Designing a Helical Minibinder for an Anti-Sigma Factor Antagonist

The chemical problem at this site was how to cover exposed hydrophobic side chains while also satisfying the serines among them and the charged residues around them. Our target was an anti-sigma factor antagonist from Eubacteriales, and the starting point was a helical minibinder of 93 residues.

The target sequence: MIIKIYRDNKTVYVKPKGAISFLTINEIKKQVYDFINADDTVLVMDLSKVDFIDSSGIGLLISFLKHMKKRGGKVVLEYPKLGVQKLLEMTRIDQLFEVKKKPEPTTGSWQEFL

The starting binder: DDDDDEDDDDDDDFEVFRQLGIIAFKMLQEIRRLREERGIESADDDEILFYLNNMLVARYLGDPEQFEKILKELGEIVGEEIVEEVLNKIMGQ

Predicted structure:
């Protein structure tokens, strides 16, 4: 499991790659919580390179949400791939988070108009 | 220090979801065993696992409509009788 984590101002960016599953979940949880400090107010989960997420991954996202809410912060989920987005919608977890879908700069019809 | 009880609610939910992931994997293994035993062609393990995880989360969150929808779709992929047998074996006791 490869995970990139960095801070910009008071925002922590977490960029997992591959699968977020019961096999990797404890390592991801540890790396993120070891990195977060008391001043961080936003956690951004970049899901654009996540190919698969299972039930344990859902639980991790909820854990992050509860943790950040306790300090008055928030969790933003960015750019889930179709399969991950579908999981979030089918479990209705997307309603708990701010989810930023990938913009359609190439499919916003402007490309086909031009 | 020794704040070992202050996040019990968070840890309980996380541990439940982690266990659901493990259960989904065990169900996948049993589905594969039964299909191989019965000479049925292999299916896409990732697709099966996707439906298993969705189904278990829907059940945990108390969404029976979603649970039944996913159960039906999974049955179409791997066989309704196999799904029923695996559910009974893994979750029925």

All the structures and binding changes here came from computation, and none was checked by experiment. Each candidate was built on the current lead, the best design up to that point, and compared with it.

We begin with F17->Y and L61->R, and as a result of these, predicted affinity held about level. In the binder's first helix, tyrosine kept the phenylalanine's contacts with target S55, S56, I58, G59 and I62, suggesting room for a hydroxyl. In the second helix, arginine rested against target I93, which leucine had only grazed. Neither substitution was kept.

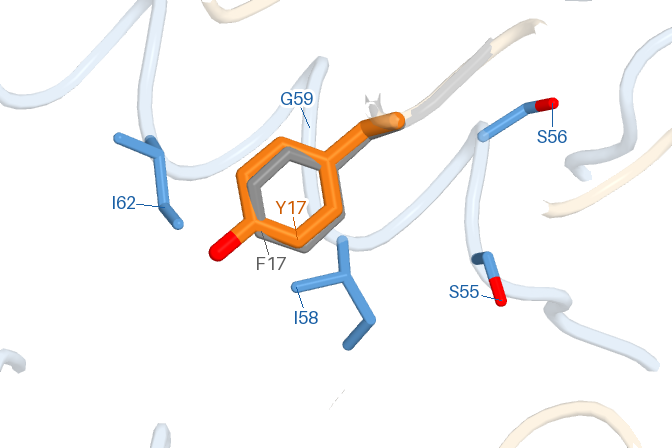
F17->Y beside target S55, S56, I58, G59 and I62, with the old side chain gray, the new one orange and target residues blue. Only one of the repeated predictions is pictured each time, with dashes for its possible hydrogen bonds; the discussion ignores those that don't recur across predictions.

For the candidate with F25->W and D46->L, the computed strength of binding shrank sharply. Binder F25 had lain against target F22, while D46 had no steady partner. The larger ring may have fitted poorly, but the complex could not be modelled reliably, so that remained a guess.

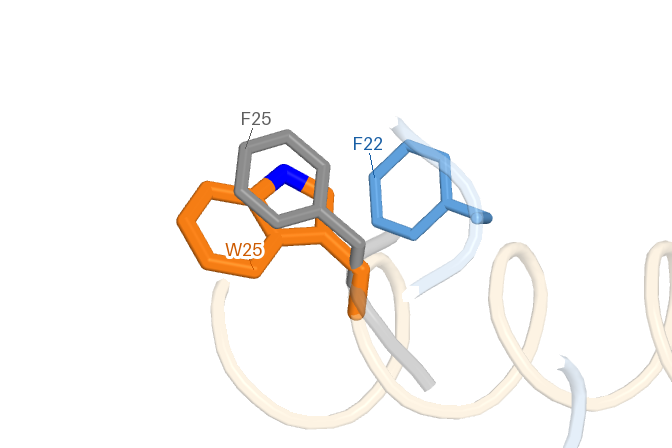
F25->W beside target F22.

There was reason to expect that D5->E with L49->F made binding much weaker. Binder D5 had no lasting contact, whereas L49, in the second helix, leaned on target F52. Crowding there was plausible, though no dependable structure emerged to show it.

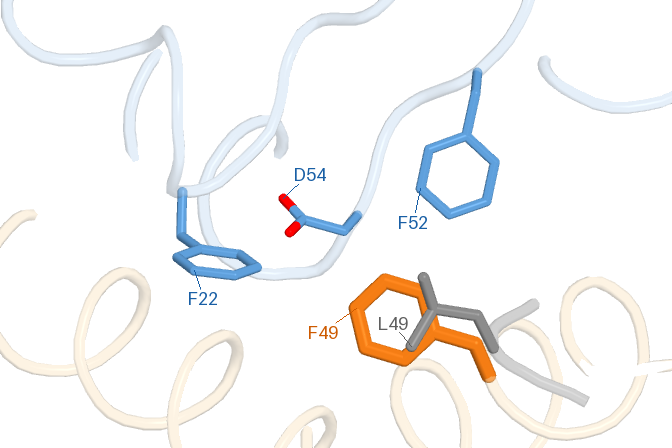
L49->F near target F22, F52 and D54.

Following L20->K and G21->R, predicted binding was greatly reduced. Both original first-helix residues skimmed target S55, and G21 also lay near F22, D54 and S56. Long, charged side chains may have lacked room in so close an approach, but the candidate's placement was uncertain.

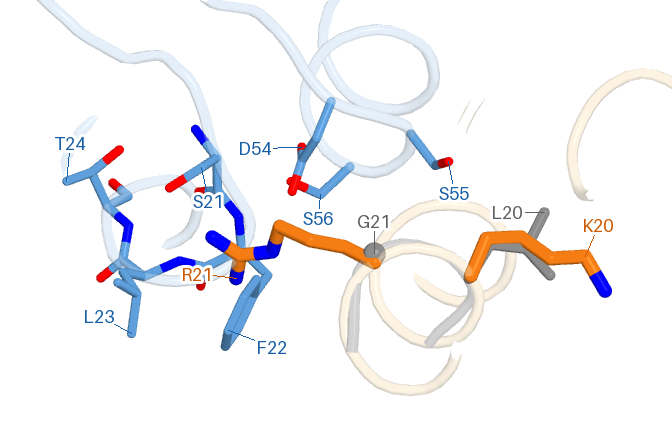
G21->R and L20->K, laid onto the earlier design's pose, near target F22, D54, S55 and S56.

According to the prediction, E6->L with R18->Q made the binder about as good as before at holding the target. Position 6 had no steady contact either way. Glutamine at 18 lay against target I25 and S56 just as arginine had, so the positive charge seemed dispensable. The current lead stayed.

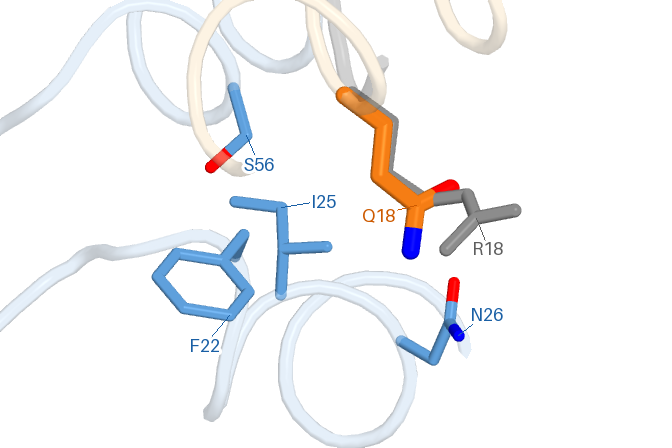
R18->Q near target F22, I25, N26 and S56.

The modelled affinity conferred by F14->I and F50->L trailed far behind the current lead's. Binder F14 had covered target I25, K29 and L60, while F50, in the second helix, had covered K86, L87 and M90. No trustworthy complex resulted, perhaps because smaller aliphatic groups could not replace two broad rings.

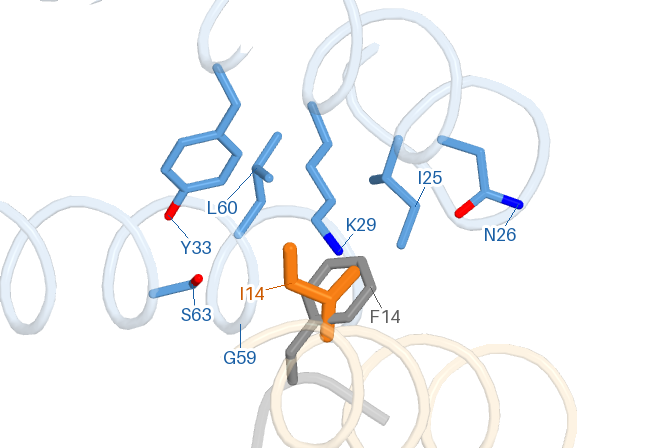
F14->I near target I25, K29 and L60.

As a result of F17->L and L20->E, predicted affinity fell steeply. The pair removed the binder's ring from target I58, G59 and I62 and introduced a charge near S55. Either could have been costly, and there was no reliable structure to decide between them.

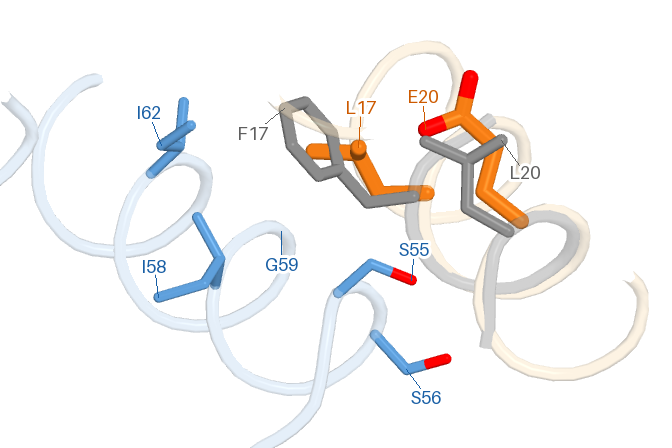
F17->L and L20->E near target S55, S56, I58, G59 and I62.

With F14->M and F25->L, the computed strength of binding dropped a long way, and the binder found no convincing position. Both replacements were still hydrophobic, which suggested that shape mattered against target I25 and L60, against F22, or at both places.

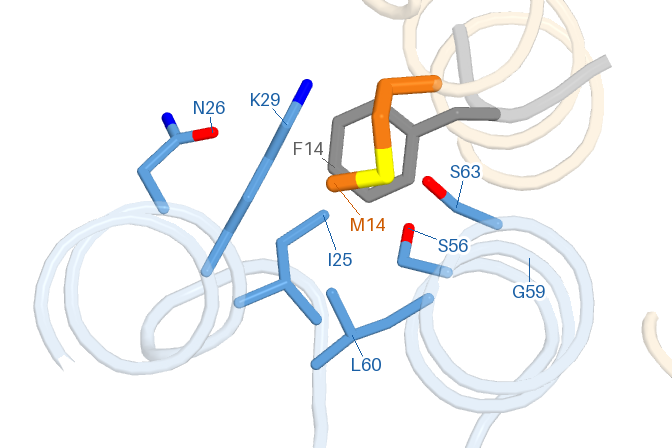
F14->M near target I25, K29 and L60.

Pairing F14->M with N53->Q was also expected to make binding far weaker. Binder N53, in the second helix, had touched target D54 and made hydrogen bonds to S55. An extra methylene could have upset that geometry, but the new arrangement was unresolved, and the loss of F14 might have sufficed.

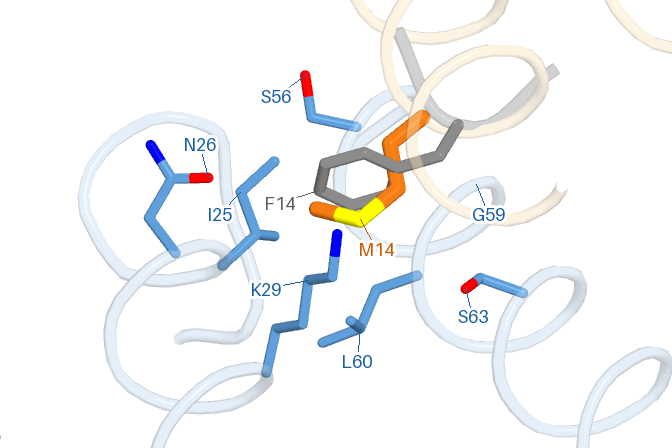
F14->M, from the pairing with N53->Q, near target I25, K29 and L60.

Following I22->T and L49->K, modelled binding was much diminished. Binder I22 had met target F22, and L49 had met target F52. Polar replacements presumably made poor covers for those rings, although no credible complex was available to inspect.

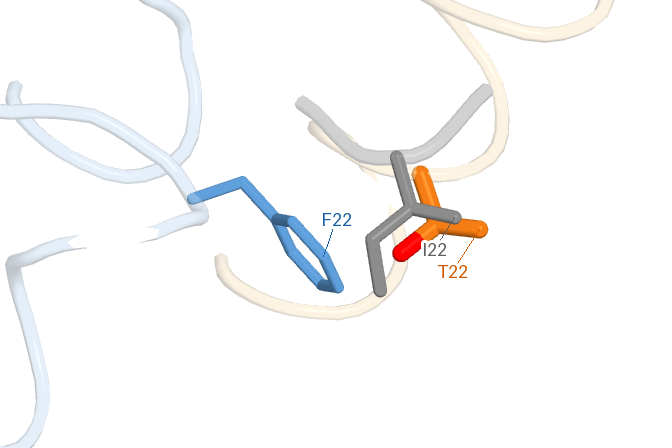
I22->T beside target F22.

According to the prediction, F14->I with L49->Q left the binder far worse at holding the target, and this time there was a structure to examine. Isoleucine still reached target K29 and L60 and picked up S63, but it lost I25. Glutamine remained against F52, and binder N53 lost a backbone hydrogen bond to S55 as nearby contacts shifted. Touching the same residues apparently did not guarantee an equally good fit.

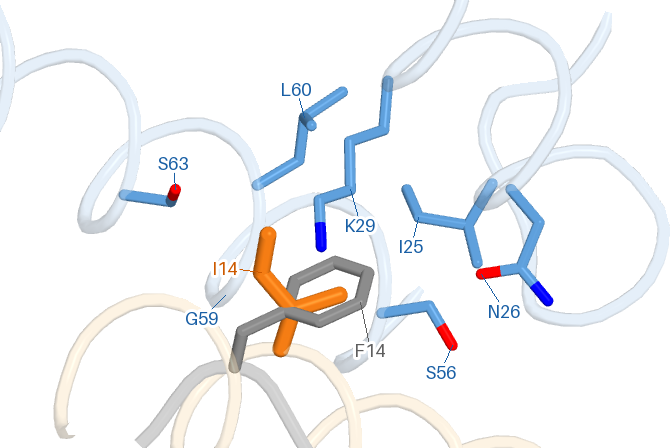
F14->I, from the pairing with L49->Q, near target I25, K29, L60 and S63.

The predicted affinity conferred by F17->Y and Q66->L far exceeded that of the current lead. Tyrosine again preserved the old contacts. In the binder's third helix, leucine gave up glutamine's hydrogen bond to the backbone of target M90 but stayed against that residue, and binder N54 gained contact with T91. Since tyrosine had appeared earlier without benefit, I would suspect the hydrophobic match between leucine and methionine, though neither substitution was tested alone. Both were carried forward.

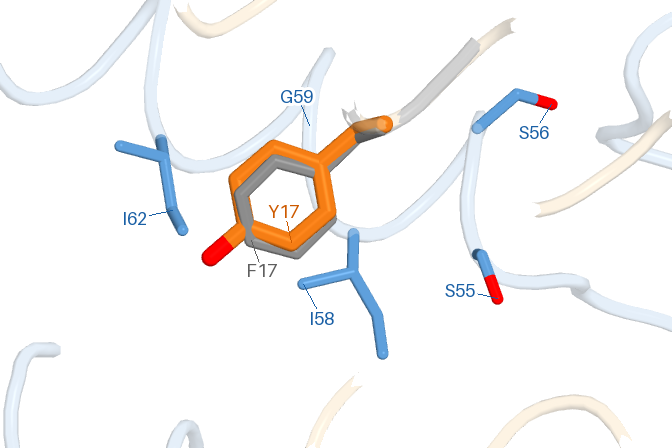
F17->Y, from the pairing with Q66->L, beside target S55, S56, I58, G59 and I62.

As a result of F25->L and F50->T, computed affinity decreased greatly, and no dependable complex formed. The binder had lost one ring facing target F22 and another spanning K86, L87 and M90. Threonine in particular was probably too small and polar for that surface.

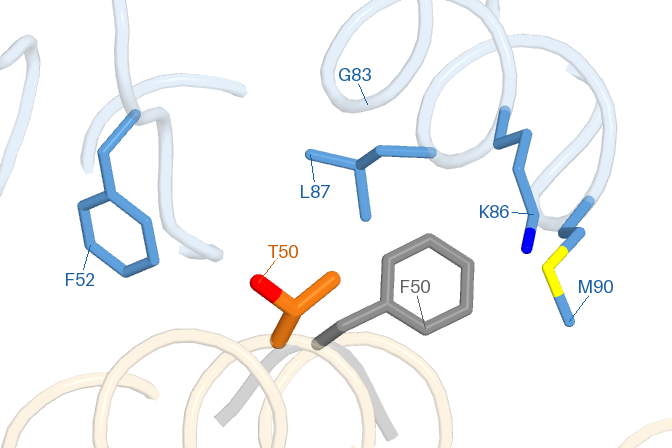
F50->T near target K86, L87 and M90.

For D5->E with N54->A, the predicted strength of binding grew. Position 5 still had no steady partner. In the second helix, asparagine had touched target L87, M90 and T91, while alanine touched only M90, and binder L66 now lay against T91 and R92 instead of M90. Fewer contacts hardly explained a gain, but alanine favors helices and may have spared the cost of burying an amide. This candidate, with both substitutions, became the current lead.

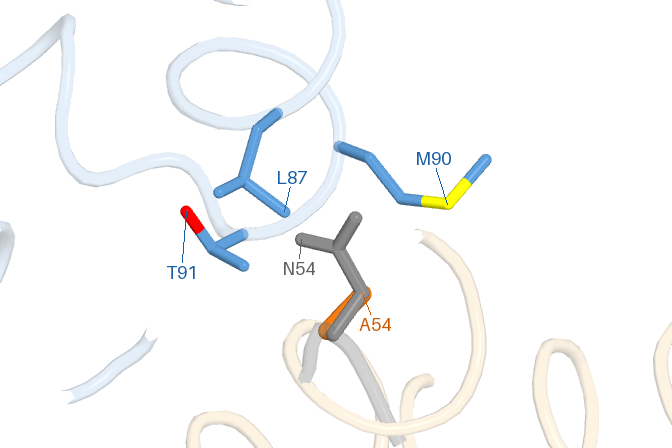
N54->A near target L87, M90 and T91.

There was reason to expect that L61->G with L66->K made binding weaker. Glycine lost the binder's faint contact with target T91 and I93, and may have loosened its helix. Lysine lay against M90 and R92, bringing its positive charge close to the arginine's, so repulsion was another likely cost.

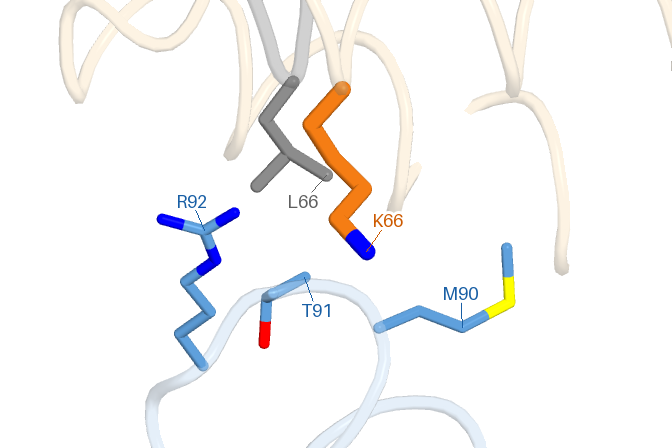
L66->K near target M90, T91 and R92.

Following A54->H and L66->I, predicted binding was severely reduced, with no reliable placement. Histidine may have been too bulky where alanine had met target M90, and isoleucine, branching close to the backbone, may have fitted T91 and R92 less well than leucine.

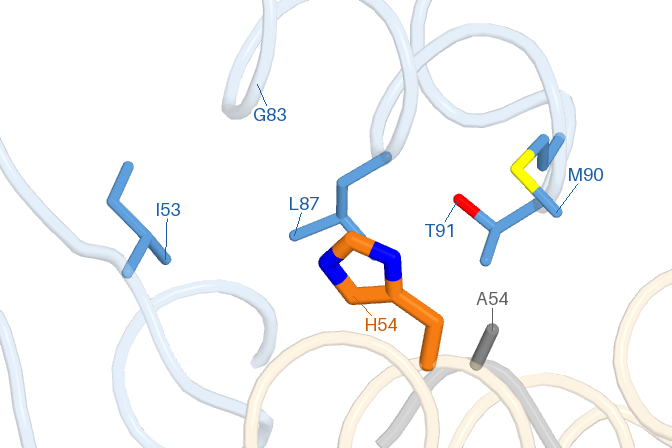
A54->H near target L87, M90 and T91.

According to the prediction, L61->S with D63->Q left the binder's hold about the same. Serine made no steady contact. In the binder's loop, position 63 exchanged a salt bridge with target R92 for a hydrogen bond to the backbone of T91, while binder V57 gained contacts with I58 and I93. These changes may have balanced out, and neither substitution was kept.

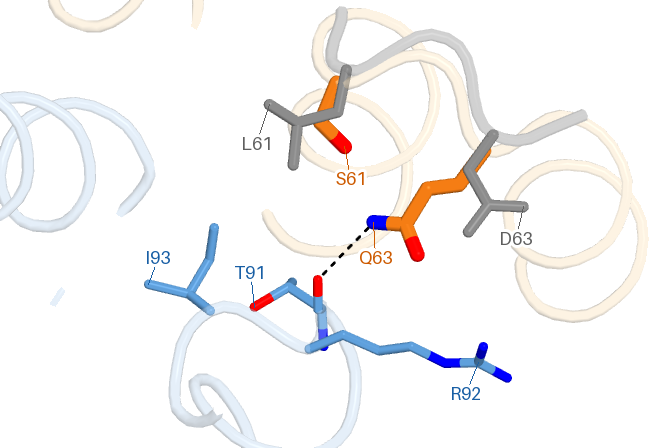
D63->Q and L61->S near target T91, R92 and I93.

The best design overall therefore carried D5->E, F17->Y, N54->A and Q66->L. Its interface was modelled with confidence, and it was predicted to bind far better than the starting design.

The final binder: DDDDEEDDDDDDDFEVYRQLGIIAFKMLQEIRRLREERGIESADDDEILFYLNAMLVARYLGDPELFEKILKELGEIVGEEIVEEVLNKIMGQ

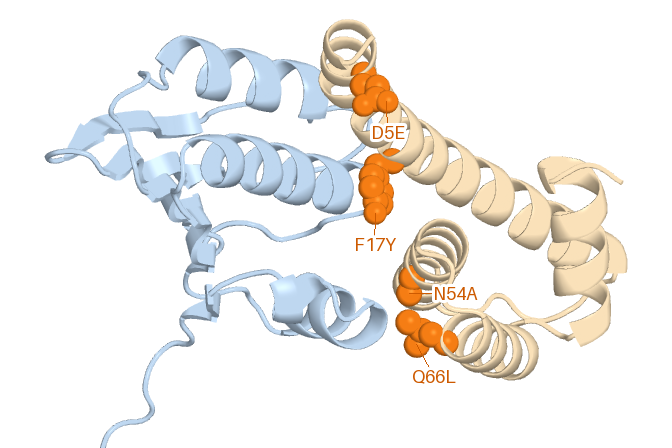
The whole final complex, with the target pale blue, the binder pale orange and the side chains that differ from the start as orange spheres.

So what did this target want? With the caution that substitutions always came in pairs, the predictions favored aromatic rings at four binder positions: F14 against target I25 and L60, F17 or Y17 across I58, G59 and I62, F25 against F22, and F50 over L87 and M90. They also favored keeping I22 and L49 against the target's phenylalanines, and N53 for its hydrogen bonds to S55. Around target M90 to R92, they preferred a small alanine at binder position 54 and leucine at 66.

Binder positions 6, 18, 61 and 63 looked more forgiving. The changes to avoid, on these predictions, were shrinking the aromatic rings, enlarging F25, replacing L49, adding bulk at 21 or 54, putting charge at 20, and setting a positive side chain beside target R92.